Interviewer: The target is arginine decarboxylase from Halobacteriales: MLECDVCRDRQFTVIRIVWGTGRASTPKASFDVALAAANVHQYNLRRLSSVIPAGVTVEEVGRAPDLGPTGGALDAVLARQTSQPGTRAAAGLAWARGDDGTGIFYEEEHHDPATVRERLAAGIERGCELRGIDATSPDTCVVTADPEPEAYTTAVAAAVYGESERLC

The starting nanobody, numbered sequentially, is: QVQLQESGGGLVQPGGSLRLSCTASESIKNLVSMGWYRQISGKERELVARILIAFNTPDYSDSVKGRFTITRDNTKNTVYLQMNSLKRGDTAVYYCNAKFFDDQELEEIWGQGTQVTVSS

Designer: All structures and binding effects here are computed, not measured.

Interviewer: Binder Asp59 forms a salt bridge with target Arg117, and binder Gln104 grazes target Arg126. How would D59W with Q104E change the interaction?

Designer: It would weaken greatly, in the prediction, leaving no reliable binding geometry. Losing the salt bridge may contribute.

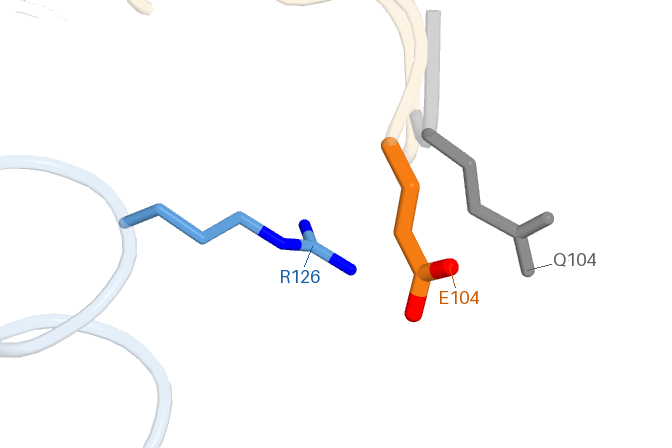
Q104E near target Arg126, overlaid on the parent's pose, with the old side chain gray, the new orange and target residues blue. Dashes in these pictures mark polar contacts in a single prediction; the text goes by what most predictions agree on, which may be fewer bonds.

Interviewer: Binder Arg50 pairs with target Glu118 and hydrogen-bonds to the target's Ala114 backbone; binder Asp103 skims target Arg126. Does R50Y with D103Q enhance affinity?

Designer: No, predicted affinity is sharply diminished, and the placement is uncertain. Tyrosine lacks the positive charge that probably suits Glu118.

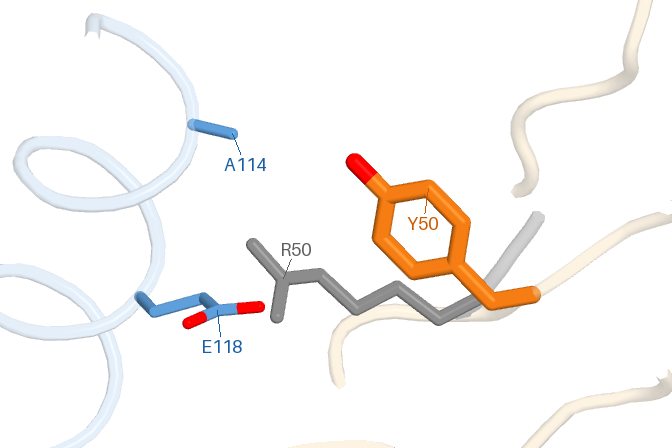
R50Y with target Ala114 and Glu118.

Interviewer: Binder Phe55 nestles among target Ala94, Leu120, Ala121, Ile124, Pro138 and Thr140, and binder Phe101 meets target Ala122. Is F55M with F101I expected to increase affinity?

Designer: No, a large decrease is expected, with no settled pose. That mostly hydrophobic pocket may need a ring, though either substitution could be responsible.

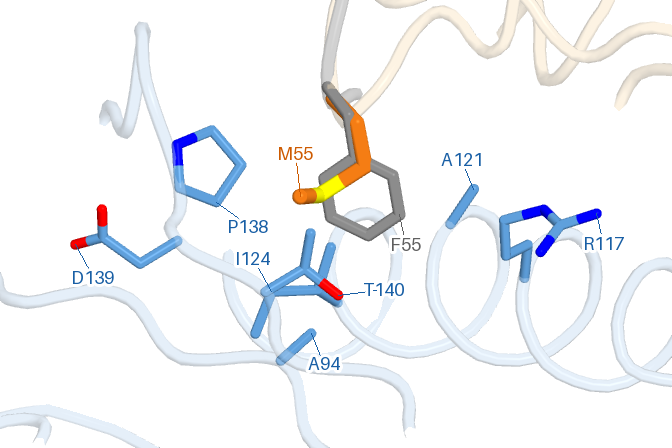
F55M overlaid on the parent's pose, near target Ala94, Ile124 and Pro138.

Interviewer: Binder Asn30 brushes target Glu125 and Glu129, while binder Leu52 rests against target Arg117 and Ala121. Does N30D with L52D make a weaker binder?

Designer: Yes, far weaker as modelled, with no dependable pose. Both add negative charge near an acidic helix, and burying aspartate is probably costly.

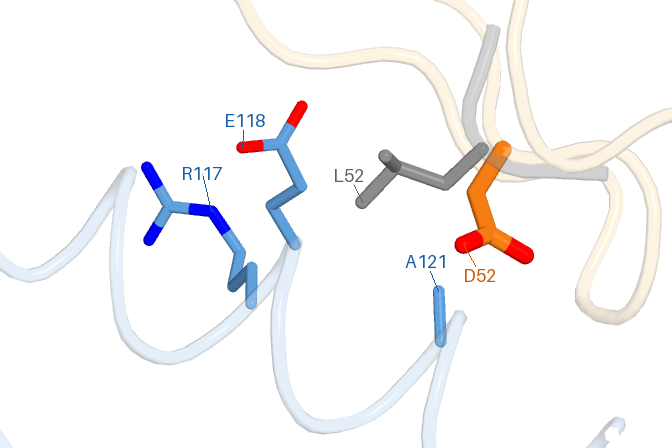
L52D overlaid on the parent's pose, near target Arg117, Glu118 and Ala121.

Interviewer: How would F55Y with D59N, altering the binder's pocket ring and its partner for target Arg117, affect binding?

Designer: Predicted binding weakens severely, and no clear arrangement emerges. The added hydroxyl may suit the pocket poorly, and neutral asparagine cannot keep the salt bridge.

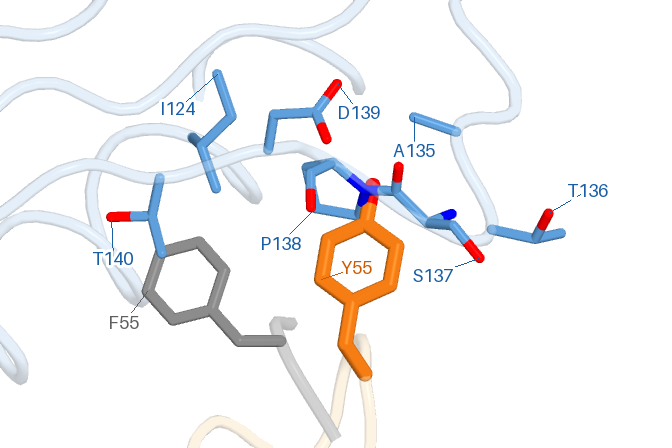
F55Y overlaid on the parent's pose, near target Ile124, Pro138 and Thr140.

Interviewer: L52K with F55W replaces that ring and the leucine against target Arg117 and Ala121. Is affinity enhanced?

Designer: No, computed affinity is greatly diminished, with no trustworthy pose. Lysine may repel Arg117, and tryptophan may overfill the pocket.

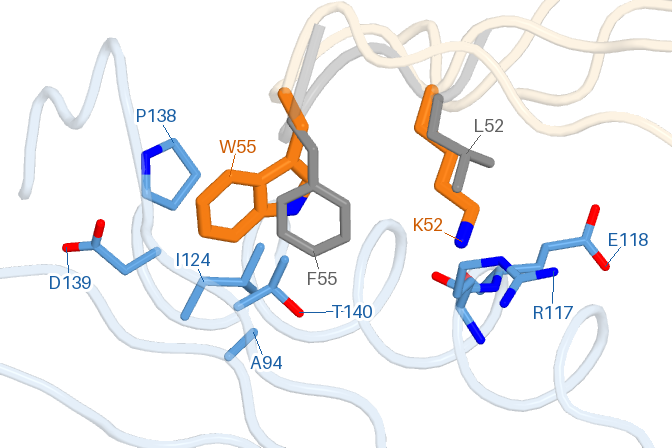
F55W and L52K overlaid on the parent's pose, near target Arg117, Ile124 and Pro138.

Interviewer: Should N30K with L52Y, changing the same leucine and the asparagine beside target Glu125, increase affinity?

Designer: No, a steep decrease is expected, and the contacts are unresolved. Tyrosine may be too bulky so close to the helix.

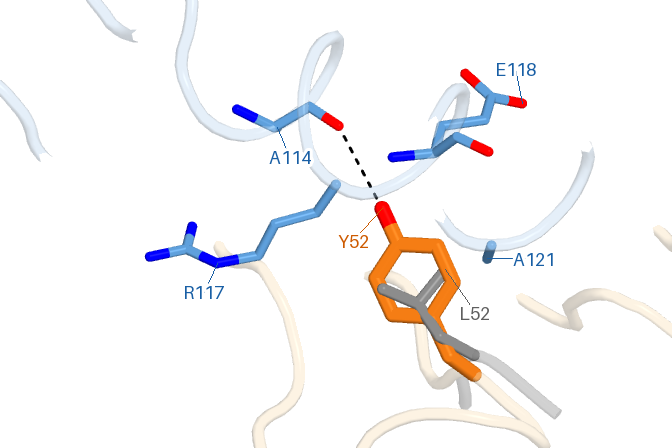
L52Y with target Ala114, Arg117, Glu118 and Ala121.

Interviewer: Binder Val32 sits against target Ala121 and Ala122, and binder Asp103 hardly reaches target Arg126. Does V32L with D103Y weaken binding?

Designer: Yes, it is predicted to. Both new residues keep those contacts, but binder Leu52 loses its packing against target Ala121, as does binder Lys99 against target Glu118. The larger leucine may nudge its neighbours away.

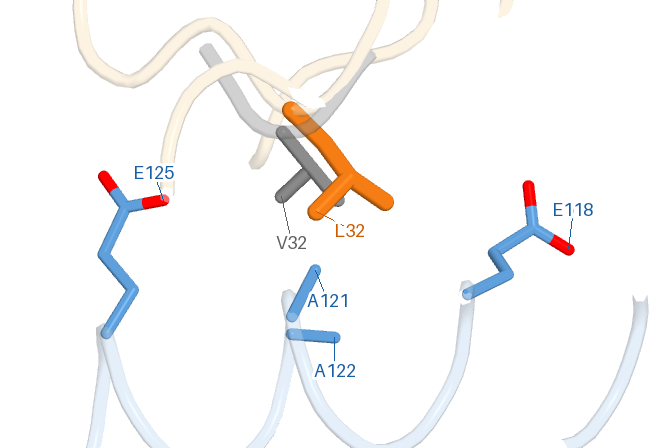
V32L with target Glu118, Ala121, Ala122 and Glu125.

Interviewer: F55S with F101L removes the binder's rings from the pocket and from target Ala122. How would the interaction change?

Designer: It would be far weaker, by prediction, with no convincing pose. Small, polar serine probably leaves the pocket unfilled. The starting design remains the parent.

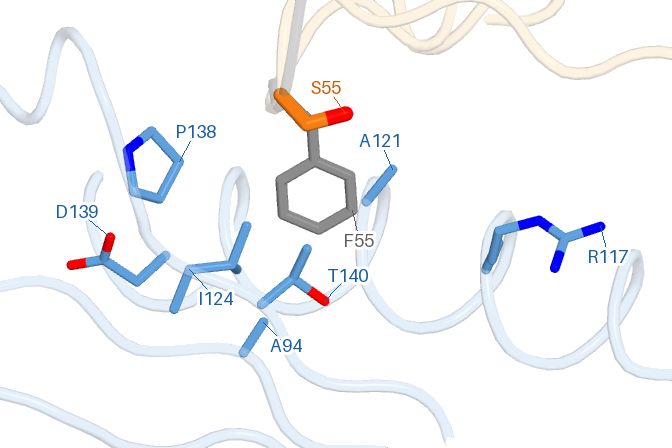
F55S overlaid on the parent's pose, near target Ala94, Ile124 and Pro138.

Interviewer: In the binder's CDR2, Ala54 touches target Ala121, while Pro58 makes no lasting contact. Does A54V with P58A enhance affinity?

Designer: Yes, predicted affinity is enhanced, and this variant becomes the parent. Val54 keeps Ala121 and adds target Ile124 and Pro138, plausibly filling spare hydrophobic space. Binder Ser33 and Leu52 now meet target Glu118, Ser33 with a hydrogen bond. Removing the proline might also let the loop settle, so neither substitution gets sole credit.

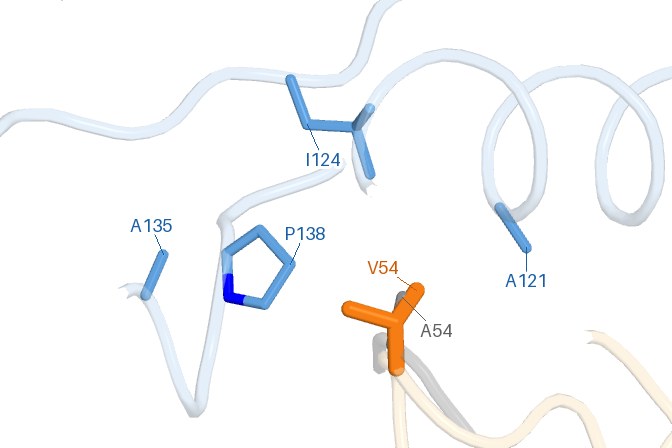
A54V with target Ala121, Ile124, Ala135 and Pro138.

Interviewer: V54I enlarges that valine, and E107V changes a CDR3 residue with no regular target contact. Is an increase in affinity expected?

Designer: Yes, an increase is expected, and both carry forward. Ile54 keeps valine's contacts and reaches target Glu125. The extra packing may help, as might shedding a negative charge.

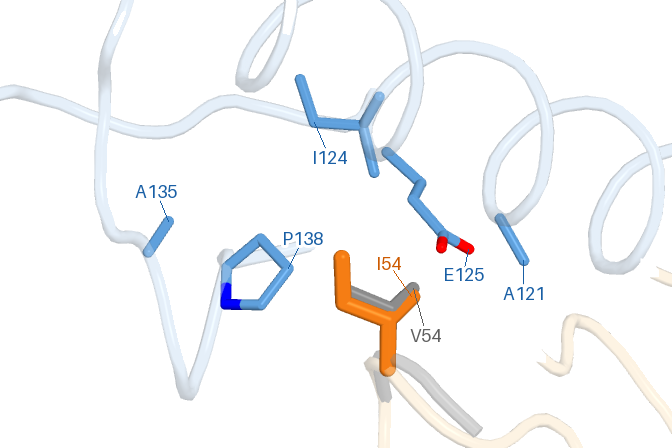
V54I with target Ala121, Ile124, Glu125 and Pro138.

Interviewer: Binder Lys99 forms a salt bridge with target Glu118, and binder Phe101 now lies against target Ala122 and Arg126. Does K99P with F101I make a weaker binder?

Designer: Yes, weaker as modelled. Pro99 scarcely reaches Glu118, binder Ser33 loses its packing there, and Ile101 trades Ala122 for target Glu125. New hydrogen bonds, from binder Asn30 to target Glu129 and binder Gln104 to target Arg126, apparently cannot offset the losses.

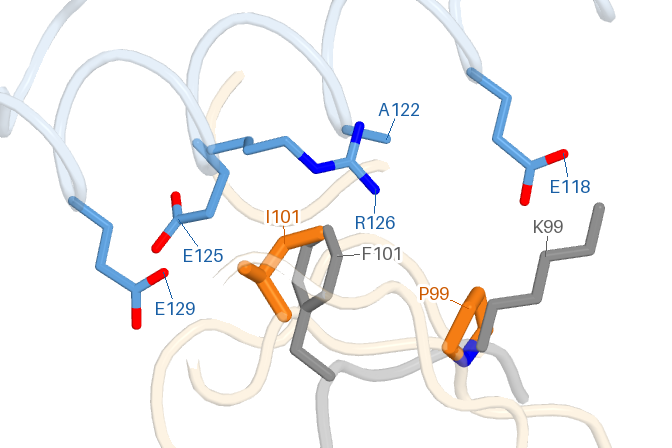
F101I and K99P with target Glu118, Ala122, Glu125 and Arg126.

Interviewer: Binder Leu52 now contacts target Arg117, Glu118 and Ala121, while binder Gln104 only grazes target Arg126. What would L52Q with Q104S do?

Designer: It would greatly weaken predicted binding, leaving the pose undetermined. Position 52 seems to need leucine's size and nonpolar character, though it is never changed alone.

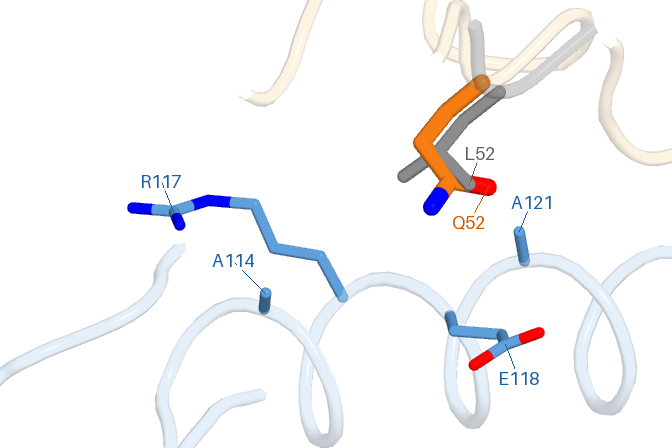
L52Q with target Ala114, Arg117, Glu118 and Ala121.

Interviewer: Binder Ser33 hydrogen-bonds to target Glu118, and binder Phe55 occupies the pocket. Does S33G with F55Y enhance affinity over the parent?

Designer: No, computed affinity is much diminished. Gly33 loses hold of Glu118, Tyr55 retains only target Ala121, Pro138 and Thr140, and binder Ile54 loses target Ile124. The missing hydrogen bond and a poorly seated ring may both matter.

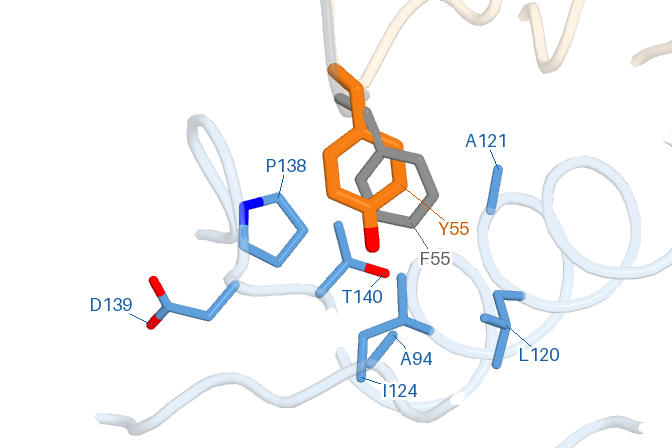
F55Y with target Ala94, Leu120, Ala121, Ile124 and Pro138.

Interviewer: Binder Val32 faces target Ala121 and Ala122; binder Asp59 pairs with target Arg117 and now touches target Ala114. Is V32F with D59E expected to raise affinity?

Designer: No, a large drop is expected, with no reliable placement. Phenylalanine may crowd the helix, and glutamate, despite keeping the charge, may be too long.

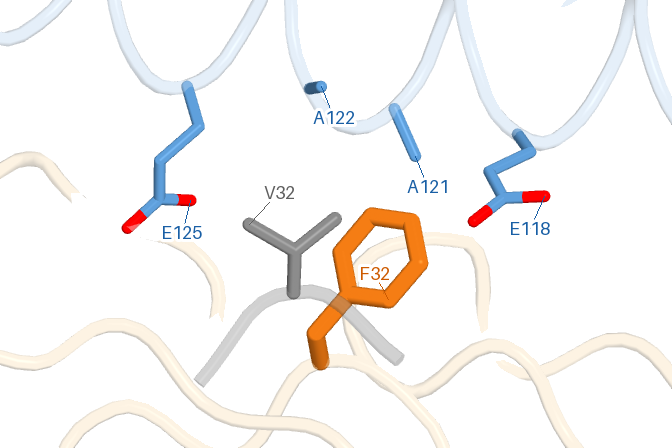
V32F overlaid on the parent's pose, near target Ala121 and Ala122.

Interviewer: Binder Asn30 just brushes target Glu125, and binder Ile53 has no consistent contact. Might N30R with I53P weaken binding?

Designer: It is predicted to be stronger, in fact, and both are kept. Arg30 lies against target Glu125 and Glu129, forming a salt bridge with Glu125, and binder Gln104 gains a backbone hydrogen bond to target Arg126. Arginine's reach and charge probably suit this acidic patch, while proline may stiffen CDR2. The earlier lysine at 30 came with L52Y, which could have masked any benefit.

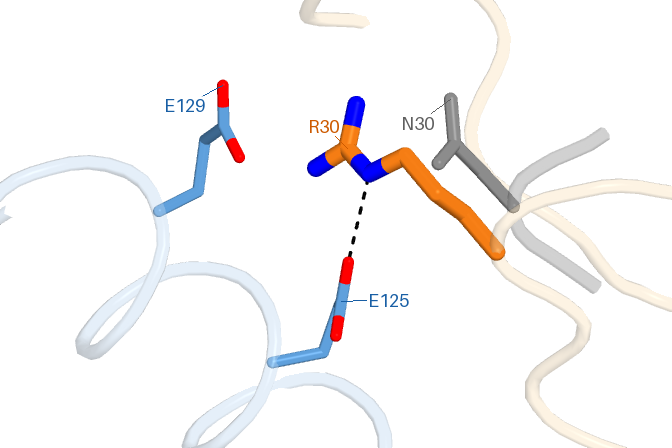
N30R with target Glu125 and Glu129.

Interviewer: Which design is best overall?

Designer: This one, predicted to bind far better than the start. It carries N30R, I53P, A54I, P58A and E107V: QVQLQESGGGLVQPGGSLRLSCTASESIKRLVSMGWYRQISGKERELVARILPIFNTADYSDSVKGRFTITRDNTKNTVYLQMNSLKRGDTAVYYCNAKFFDDQELVEIWGQGTQVTVSS

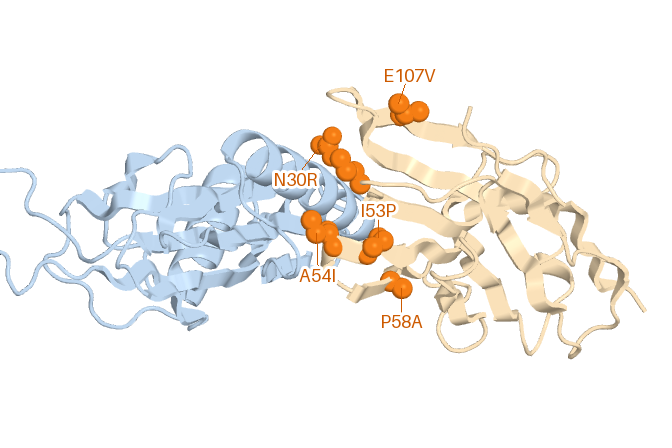
The final complex, with the target pale blue, the binder pale orange and side chains that differ from the start as orange spheres.

Interviewer: What does this target want from a binder?

Designer: The predictions favor a hydrophobic CDR2 centre: Phe55 in the pocket, Ile54 beside it and Leu52 against the target helix. Around it they favor complementary polar groups: binder Arg50, Lys99 and Ser33 at target Glu118, binder Asp59 at target Arg117, and binder Arg30 at target Glu125. The binder's compact Val32 and aromatic Phe101 cover target Ala122.

They disfavor enlarging position 32, putting polar or bulky residues at 52, replacing Phe55, and disturbing the salt bridges. Because the substitutions come in pairs, each single-position preference remains an inference.